The only aromatic residue in this binding site is a tyrosine on a helix, a flat ring with lysines for neighbours. Close by, a loop offers a small greasy patch, a valine and a leucine, and this too sits beside a lysine. A binder here has to satisfy both characters at once: positive charge and exposed nonpolar surface.

The target is a thioredoxin-like protein from Sphingobacterium, and the sequence shown may be just one of its domains. The binder is a 64-residue miniprotein built mainly from two helices. Every structure and every outcome below is computed by a structure prediction model; no assay has measured any of it.

Target sequence: MASGGGGGHTADPAAASRKHYTYFHSKSTIKGLDPYYDYDEALAAAKEQKKPLLVDFTGWNCVNCRKMEAEVWSSPKVRAMLNNEFILVELYVDDKVLTLPESEHYVSKQTGKKINTVSKRNADFQISKFQSNSQPLYALLDNEGELLVPTGGAVYDIEKYAAFLQSGIDAFKAK

Starting binder sequence: GKTLYERLKEAREEVADAIQYLTDLLDDVGGGADAEEIKRMIKDLQAIHFTLDAMIHYLEEQMQ

Co-folded model of the target and the binder:
Amino acid sequence: MASGGGGGHTADPAAASRKHYTYFHSKSTIKGLDPYYDYDEALAAAKEQKKPLLVDFTGWNCVNCRKMEAEVWSSPKVRAMLNNEFILVELYVDDKVLTLPESEHYVSKQTGKKINTVSKRNADFQISKFQSNSQPLYALLDNEGELLVPTGGAVYDIEKYAAFLQSGIDAFKAK
Amino acid sequence: GKTLYERLKEAREEVADAIQYLTDLLDDVGGGADAEEIKRMIKDLQAIHFTLDAMIHYLEEQMQ
Repeated sequence: MASGGGGGHTADPAAASRKHYTYFHSKSTIKGLDPYYDYDEALAAAKEQKKPLLVDFTGWNCVNCRKMEAEVWSSPKVRAMLNNEFILVELYVDDKVLTLPESEHYVSKQTGKKINTVSKRNADFQISKFQSNSQPLYALLDNEGELLVPTGGAVYDIEKYAAFLQSGIDAFKAK
Repeated sequence: GKTLYERLKEAREEVADAIQYLTDLLDDVGGGADAEEIKRMIKDLQAIHFTLDAMIHYLEEQMQ
């Protein structure tokens, strides 16, 4: 882990302990949220805290993802729901930096592609589980990793997105 | 010209591109001494990328 950059190191200590944290600088666009960046770690946290998991399949170069963050996630209503009702995991599909250990490399049965990076694994997970390769994709999961409601995409309407989130919350509580 | 912040973000992208290229090259090379040196270069570039991220993050906090 590189630590010799000069100036103060202001990373949130809890966030600094999370897998893949230091490779994702999109924190500035989702400021005030406390995401995970590894699916398994996030699911474990969701189980421990008895909360549903919001999986955000996203990208460095995803214009619609940034627009959702700026116009919808920024609203007090949606931000409060994200902070209080969910464990959030950001799964980047286009990160160029994070490699997988050789023991975790594989060939996707869905795409035939060699999966040797974290982002390729995230993209493969998206296609394999949710049959979609476009971003953003929002999956609301129970503590077993199963869908609570159909997945969502970009919708630049605060009330529609909040209703989507609420439907997942309601479904989680009904289990 | 460009600010320090803008220049660091550009450098970070170039380093990320290099990591991607070497990762793809590593798959083509397979094993042996060349593969071990490529792995070392990837690790070194990842360390540089982490440093750039930290500098950029620090500057972003100063801009708030």

The tyrosine is the target's Tyr23, and the loop patch is its Val97 and Leu98, next to Lys96. In the starting model, the binder's helix 1 sends Glu13 and Asp17 to Lys96 and Asp24 to Lys120. Its helix 2 pairs Lys39 with the target's Glu102, hydrogen-bonds through Gln46, and rests Phe50 on Tyr23. Each trial changes the best design so far, and a substitution is carried forward only if the new design is predicted to bind better.

## Trial 1: A54H + E61N

Should the A54H + E61N variant be considered a downgrade from the best design so far, or an upgrade?

Prediction: a downgrade, and a plain one. Both substitutions are dropped. Ala54 and Glu61 sit on the binder's helix 2, and neither holds a lasting contact with the target beforehand. Afterwards the model cannot place His54 or Asn61 with confidence, so there is no new contact to read. The contacts therefore do not explain the loss, and because the two changes arrive together, neither can be singled out.

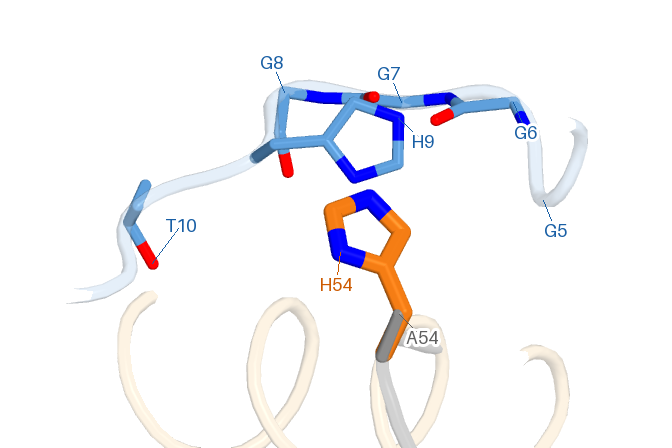
A54H, with the old side chain in gray, the new one in orange and target residues Gly5 to Thr10 in blue, laid onto the earlier design's pose. Here and below, any dashes link polar atoms that lie close in one sampled model; the text counts only contacts that most of the models share.

## Trial 2: D44N + H49Y

Is the D44N + H49Y variant expected to keep, gain or lose binding to the target?

Prediction: it gains binding, plainly. Both substitutions are carried forward. Position 44, on helix 2, has no lasting target contact as either Asp or Asn. Position 49, on the same helix, does change: His49 rests on the target's Val97 alone, while Tyr49 reaches Val97, Tyr23 and Lys27. A likely reason is that tyrosine's larger aromatic ring covers more of this mixed surface. Still, the two substitutions are not tested apart, so the gain belongs to the pair.

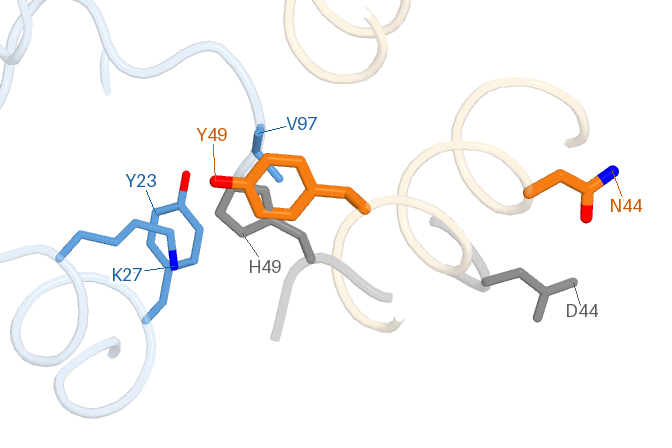
H49Y and D44N, with target residues Tyr23, Lys27 and Val97.

## Trial 3: A16V

Can the A16V variant out-bind the best design so far?

Prediction: no, it falls far short, and Ala16 stays. This helix 1 residue lies against the target's Lys96, between two binder acids, Glu13 and Asp17, that form salt bridges with the same lysine. Once valine replaces alanine, the model no longer settles on a trustworthy placement, so the fate of that contact is unknown. One inference is size: valine is bulkier than alanine, and there may be little room to spare beside Lys96.

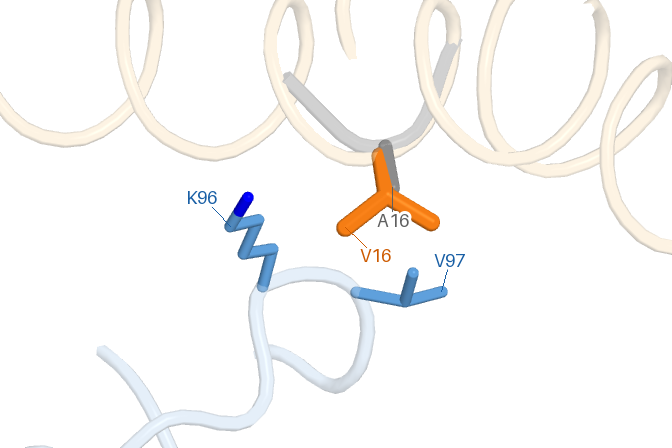
A16V laid onto the earlier design's pose, with target residues Lys96 and Val97.

## Trial 4: T3S

Does T3S weaken or strengthen the predicted grip of this binder on the target?

Prediction: neither; the grip is essentially unchanged. The substitution is not carried forward. Residue 3 lies in the loop at the start of the binder, and it has no lasting contact with the target as threonine or as serine. The swap is also mild, since both side chains are small and carry a hydroxyl. The likely reading is that a conservative change away from the interface has little to disturb.

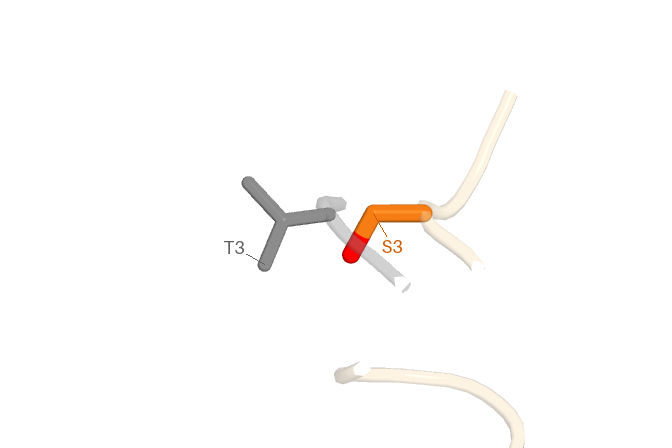
T3S, with no target residue close enough to be drawn.

## Trial 5: E13W + A16D

How does the E13W + A16D substitution alter the predicted interaction between the binder and the target?

Prediction: the interaction is greatly diminished, and both substitutions are dropped. Glu13 and Ala16 are neighbours on helix 1, and both meet the target's Lys96, Glu13 through a salt bridge and Ala16 by close packing. In the variant, neither Trp13 nor Asp16 receives a dependable position. Tryptophan carries no charge, so it cannot replace Glu13's salt bridge, which may be part of the cost. How much of the loss comes from Asp16 cannot be told from this pair.

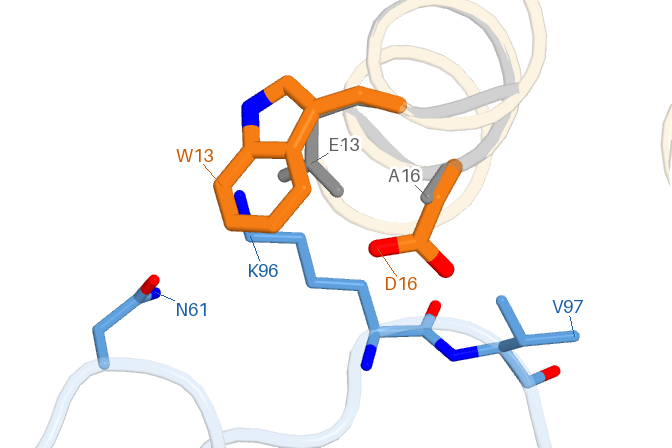
A16D and E13W laid onto the earlier design's pose, with target residues Asn61, Lys96 and Val97.

## Trial 6: Y49Q

Is Y49Q affinity-enhancing, affinity-reducing or affinity-neutral?

Prediction: strongly affinity-reducing, so Tyr49 is kept. In the best design so far, this helix 2 residue lies against the target's Tyr23, Lys27 and Val97. Glutamine is polar and has no ring, and the model offers no reliable placement for it. The probable reason is the lost aromatic surface, which an amide cannot supply to Tyr23 and Val97. Here the substitution stands alone, so the predicted loss can be assigned to position 49.

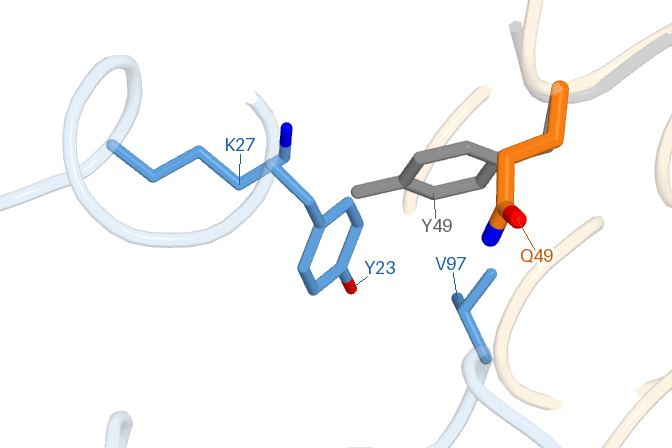
Y49Q laid onto the earlier design's pose, with target residues Tyr23, Lys27 and Val97.

## Trial 7: D24E + K39L

Would you call the D24E + K39L variant an upgrade on the best design so far, or a downgrade?

Prediction: a severe downgrade, and neither substitution is kept. Asp24, on helix 1, forms a salt bridge with the target's Lys120. Lys39, on helix 2, forms one with the target's Glu102. After the change the model is unsure where Glu24 and Leu39 go. Glutamate keeps the negative charge of aspartate, whereas leucine has no charge to offer Glu102. That makes K39L the more suspect of the two, but only by inference, because the trial does not separate them.

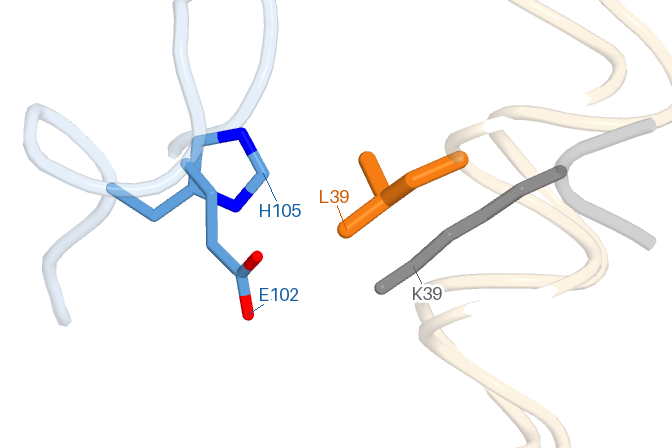
K39L, with target residues Glu102 and His105.

## Trial 8: Q46R

Is the Q46R variant likely to keep, gain or lose binding to the target?

Prediction: it loses a great deal of binding, and Gln46 remains. This residue sits on helix 2, opposite the target's loop. Its side chain hydrogen-bonds to the backbone of Val97 and also to Thr99. Arg46 gets no confident placement, so neither bond can be assumed to survive. A plausible reason is that arginine swaps a neutral amide for a longer, positively charged group, in a site where Lys96 is already close.

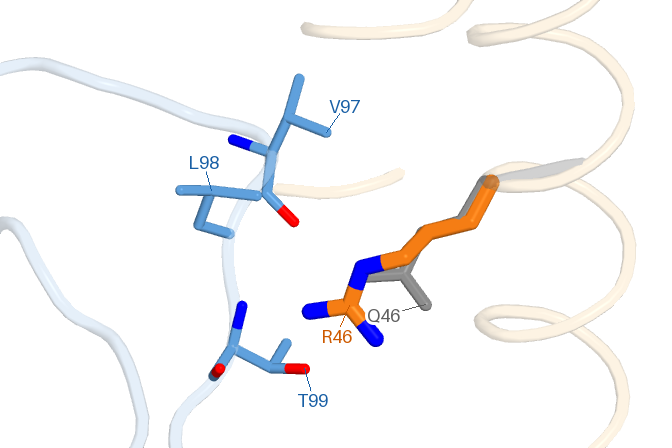
Q46R laid onto the earlier design's pose, with target residues Val97, Leu98 and Thr99.

## Trial 9: A16I + I19G

Can the A16I + I19G variant out-bind the best design so far?

Prediction: no, it falls far behind, and both positions revert. On helix 1, Ala16 lies against the target's Lys96 and Ile19 against its Val97. The variant adds bulk at the first position and strips the side chain from the second, and the model commits to a placement for neither. Glycine has no side chain to cover Val97, which probably hurts. Ile16 may hurt as well, and the pair cannot say which matters more.

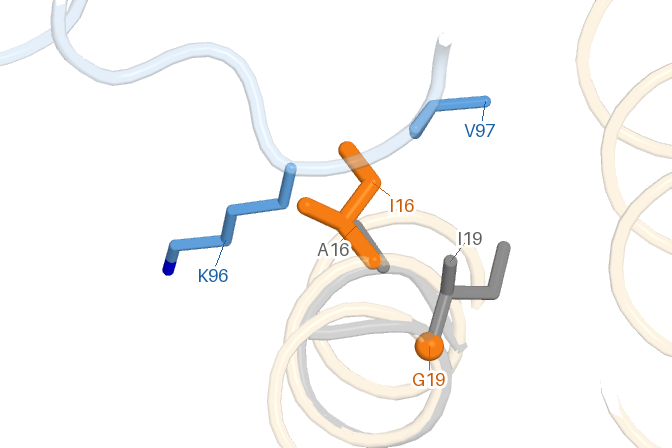
A16I and I19G laid onto the earlier design's pose, with target residues Lys96 and Val97.

## Trial 10: I42L

Does I42L weaken or strengthen the binder's predicted hold on the target?

Prediction: it weakens the hold severely, so Ile42 stays. This is a surprising size of effect for so small a change. Ile42, on helix 2, makes only glancing contact with the target's Thr99, and leucine is equally nonpolar and has the same number of atoms. Leu42 nevertheless lacks a trustworthy placement. The listed contacts do not account for the drop.

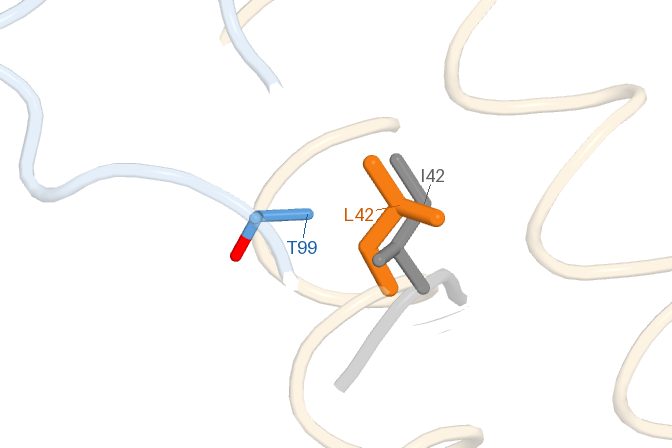
I42L, with target residue Thr99.

## Trial 11: K39R + Q46E

What does the K39R + Q46E substitution do to the predicted interaction between binder and target?

Prediction: it diminishes the interaction greatly, and neither change is carried forward. Lys39 holds its salt bridge to the target's Glu102, and Gln46 its hydrogen bonds to Thr99 and the backbone of Val97. Neither Arg39 nor Glu46 can be located with confidence. Arginine preserves the positive charge facing Glu102, while glutamate replaces a neutral amide with a negative charge. Suspicion thus leans toward Q46E, though the pairing leaves that unproven.

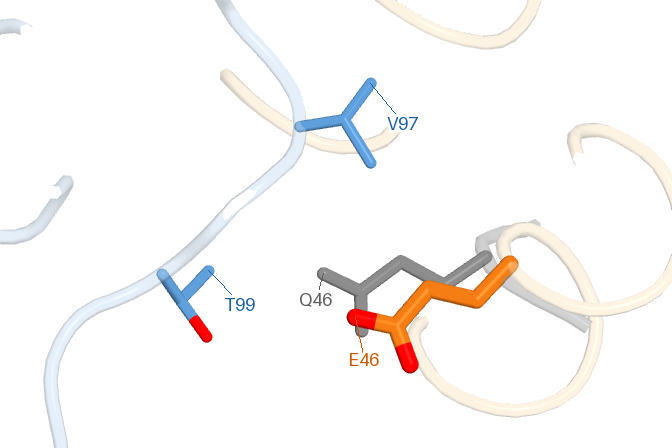
Q46E, with target residues Val97 and Thr99.

## Trial 12: H57M

Is H57M affinity-enhancing, affinity-reducing or affinity-neutral?

Prediction: affinity-enhancing, by a plain margin, and Met57 is carried forward. Position 57 lies toward the end of helix 2. As histidine, it has no lasting contact with the target. As methionine, it settles against the target's Ser26, on the same helix as Tyr23. The likely reason is that methionine's long, nonpolar side chain buries surface that histidine leaves uncovered. With only one substitution in play, the predicted gain can be credited to it.

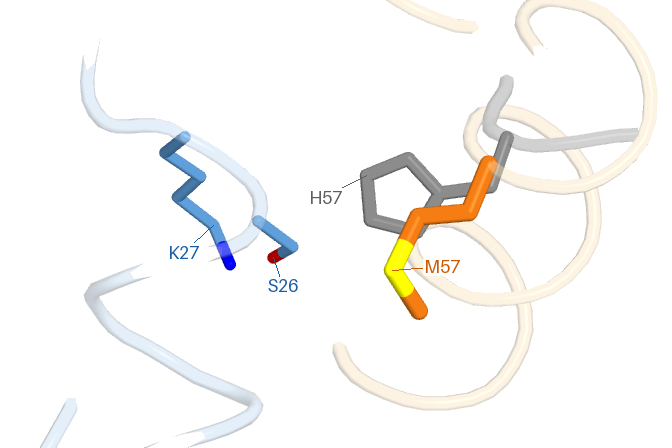
H57M, with target residues Ser26 and Lys27.

## Trial 13: Y49N

Should the Y49N variant be considered a downgrade from the best design so far?

Prediction: yes, a very large one, and Tyr49 is retained. The residue still lies across the target's Tyr23, Lys27 and Val97. Asparagine is short and polar, and the model finds no dependable placement for it. As with glutamine at this position, the inference is that an amide cannot stand in for the aromatic ring.

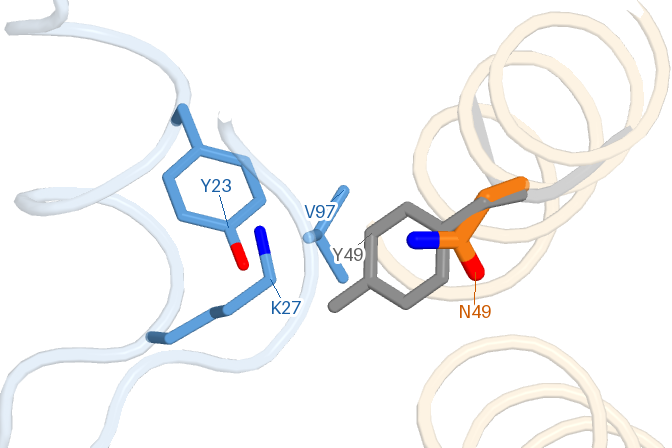
Y49N laid onto the earlier design's pose, with target residues Tyr23, Lys27 and Val97.

## Trial 14: I42M

Will the I42M variant keep, gain or lose binding to the target?

Prediction: it loses binding, plainly, so Ile42 stays. Methionine grazes the target's Thr99 just as lightly as isoleucine does, so nothing changes at the position itself. The difference appears on the other helix, where the backbone of the binder's Thr23 no longer hydrogen-bonds to the target's Asn116. That lost bond may contribute, but how a change at position 42 leads to it is not clear from the contacts.

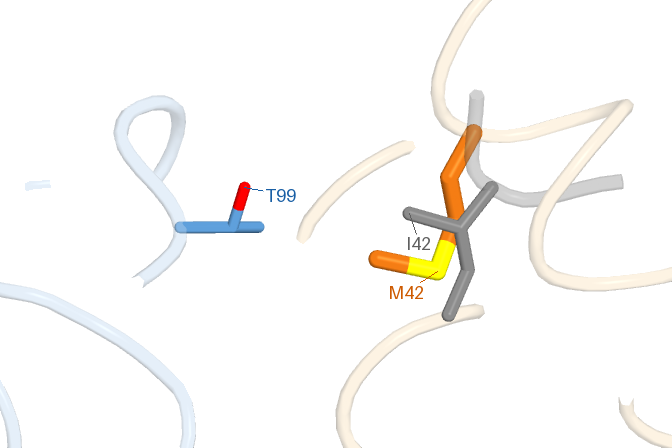
I42M, with target residue Thr99.

## Trial 15: T23I

Can the T23I variant out-bind the best design so far?

Prediction: yes, plainly, and Ile23 is carried forward. On helix 1, Thr23 rests on the target's Thr117 while its backbone hydrogen-bonds to Asn116. Ile23 keeps the first contact and loses the second. Elsewhere, the binder's Arg12 now lies along the target's Lys27, while Asp24 gives up its salt bridge with Lys120 and Asp27 its packing on Lys114. With more contacts lost than gained, the list alone does not explain the improvement; isoleucine's larger nonpolar surface may help.

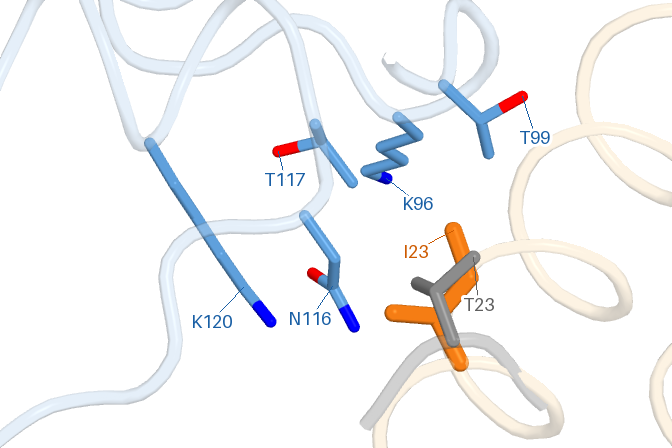
T23I, with target residues Lys96, Thr99, Asn116, Thr117 and Lys120.

## Trial 16: A16M

Does A16M weaken or strengthen the predicted grip of the binder?

Prediction: it weakens the grip severely, and Ala16 stays. This time the new side chain is placed: Met16 touches the target's Lys96 and also Val97, one residue more than alanine reaches. Yet Glu13 loses its salt bridge with Lys96. The likely lesson is that a bulky side chain here gains nonpolar contact at the expense of a neighbouring charge pair.

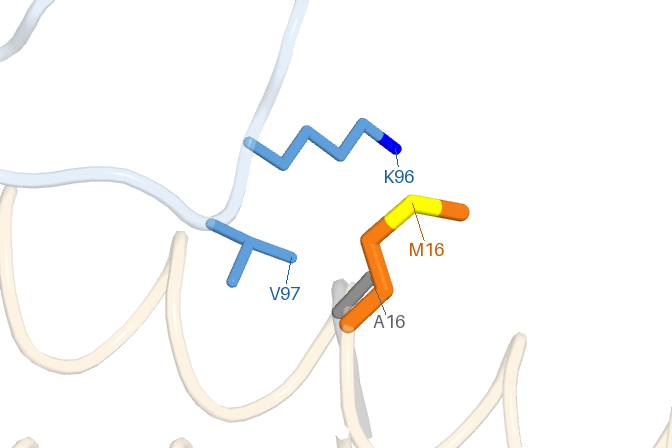
A16M, with target residues Lys96 and Val97.

## Trial 17: F50W

How does the F50W substitution alter the predicted interaction between the binder and the target?

Prediction: it diminishes the interaction, plainly, so Phe50 is kept. This helix 2 residue lies against the target's Tyr23, Val97 and Leu98, and tryptophan touches the same three. What disappears is Arg12's packing on the target's Lys27, over on helix 1. Tryptophan's greater size may unsettle the fit slightly, but the contacts give only a partial explanation.

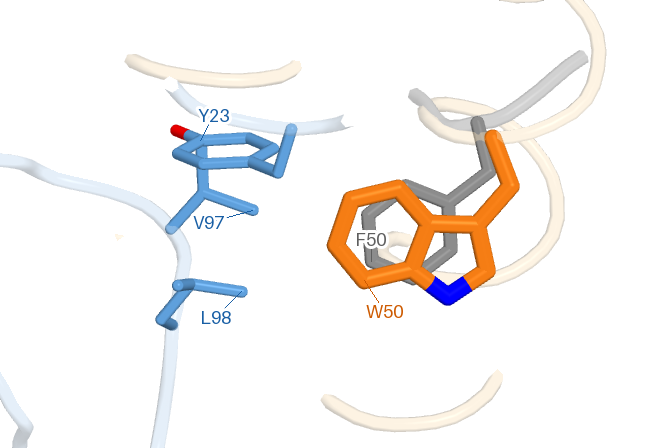
F50W, with target residues Tyr23, Val97 and Leu98.

## The best design overall

The best design overall is the one reached with T23I. It carries D44N, H49Y, T23I and H57M, and it is predicted to bind far better than the starting design.

Final binder sequence: GKTLYERLKEAREEVADAIQYLIDLLDDVGGGADAEEIKRMIKNLQAIYFTLDAMIMYLEEQMQ

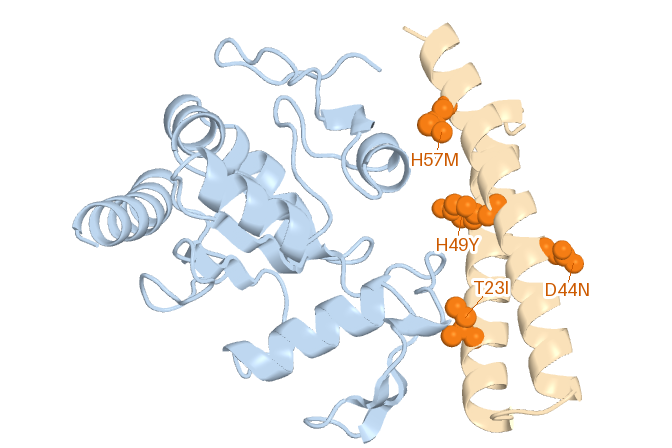
The whole final complex, with the target in pale blue, the binder in pale orange and the side chains that differ from the start shown as orange spheres.

## What this target wants from a binder

The predictions favor a binder that meets the lysines with acids and the greasy patch with well-sized nonpolar side chains. On helix 1, Glu13 and Asp17 answer Lys96, and Asp27 pairs with Lys120 in the final model. Position 16, between the first two acids, favors alanine: valine and methionine each fare far worse alone, as do aspartate and isoleucine in pairs. Ile19 covers Val97, though its removal is tested only alongside another change. Isoleucine is preferred to threonine at position 23.

On helix 2, position 49 wants an aromatic ring over Tyr23, Lys27 and Val97. Tyrosine is far better than glutamine or asparagine there, while its edge over histidine is tested only together with D44N. Position 50 favors phenylalanine over tryptophan, and position 57 favors methionine over histidine. Position 46 suits a neutral glutamine; arginine fails alone and glutamate fails in a pair. Lys39 is worth keeping opposite Glu102, with some doubt, since both of its replacements come with a second change. Ile42 is best left alone, even though its contacts do not show why.

What to avoid, then, is bulk at position 16, amides in place of the ring at 49, and charge at 46. A longer contact list is also no guarantee: Met16 touches more of the target and is still predicted to bind far less well.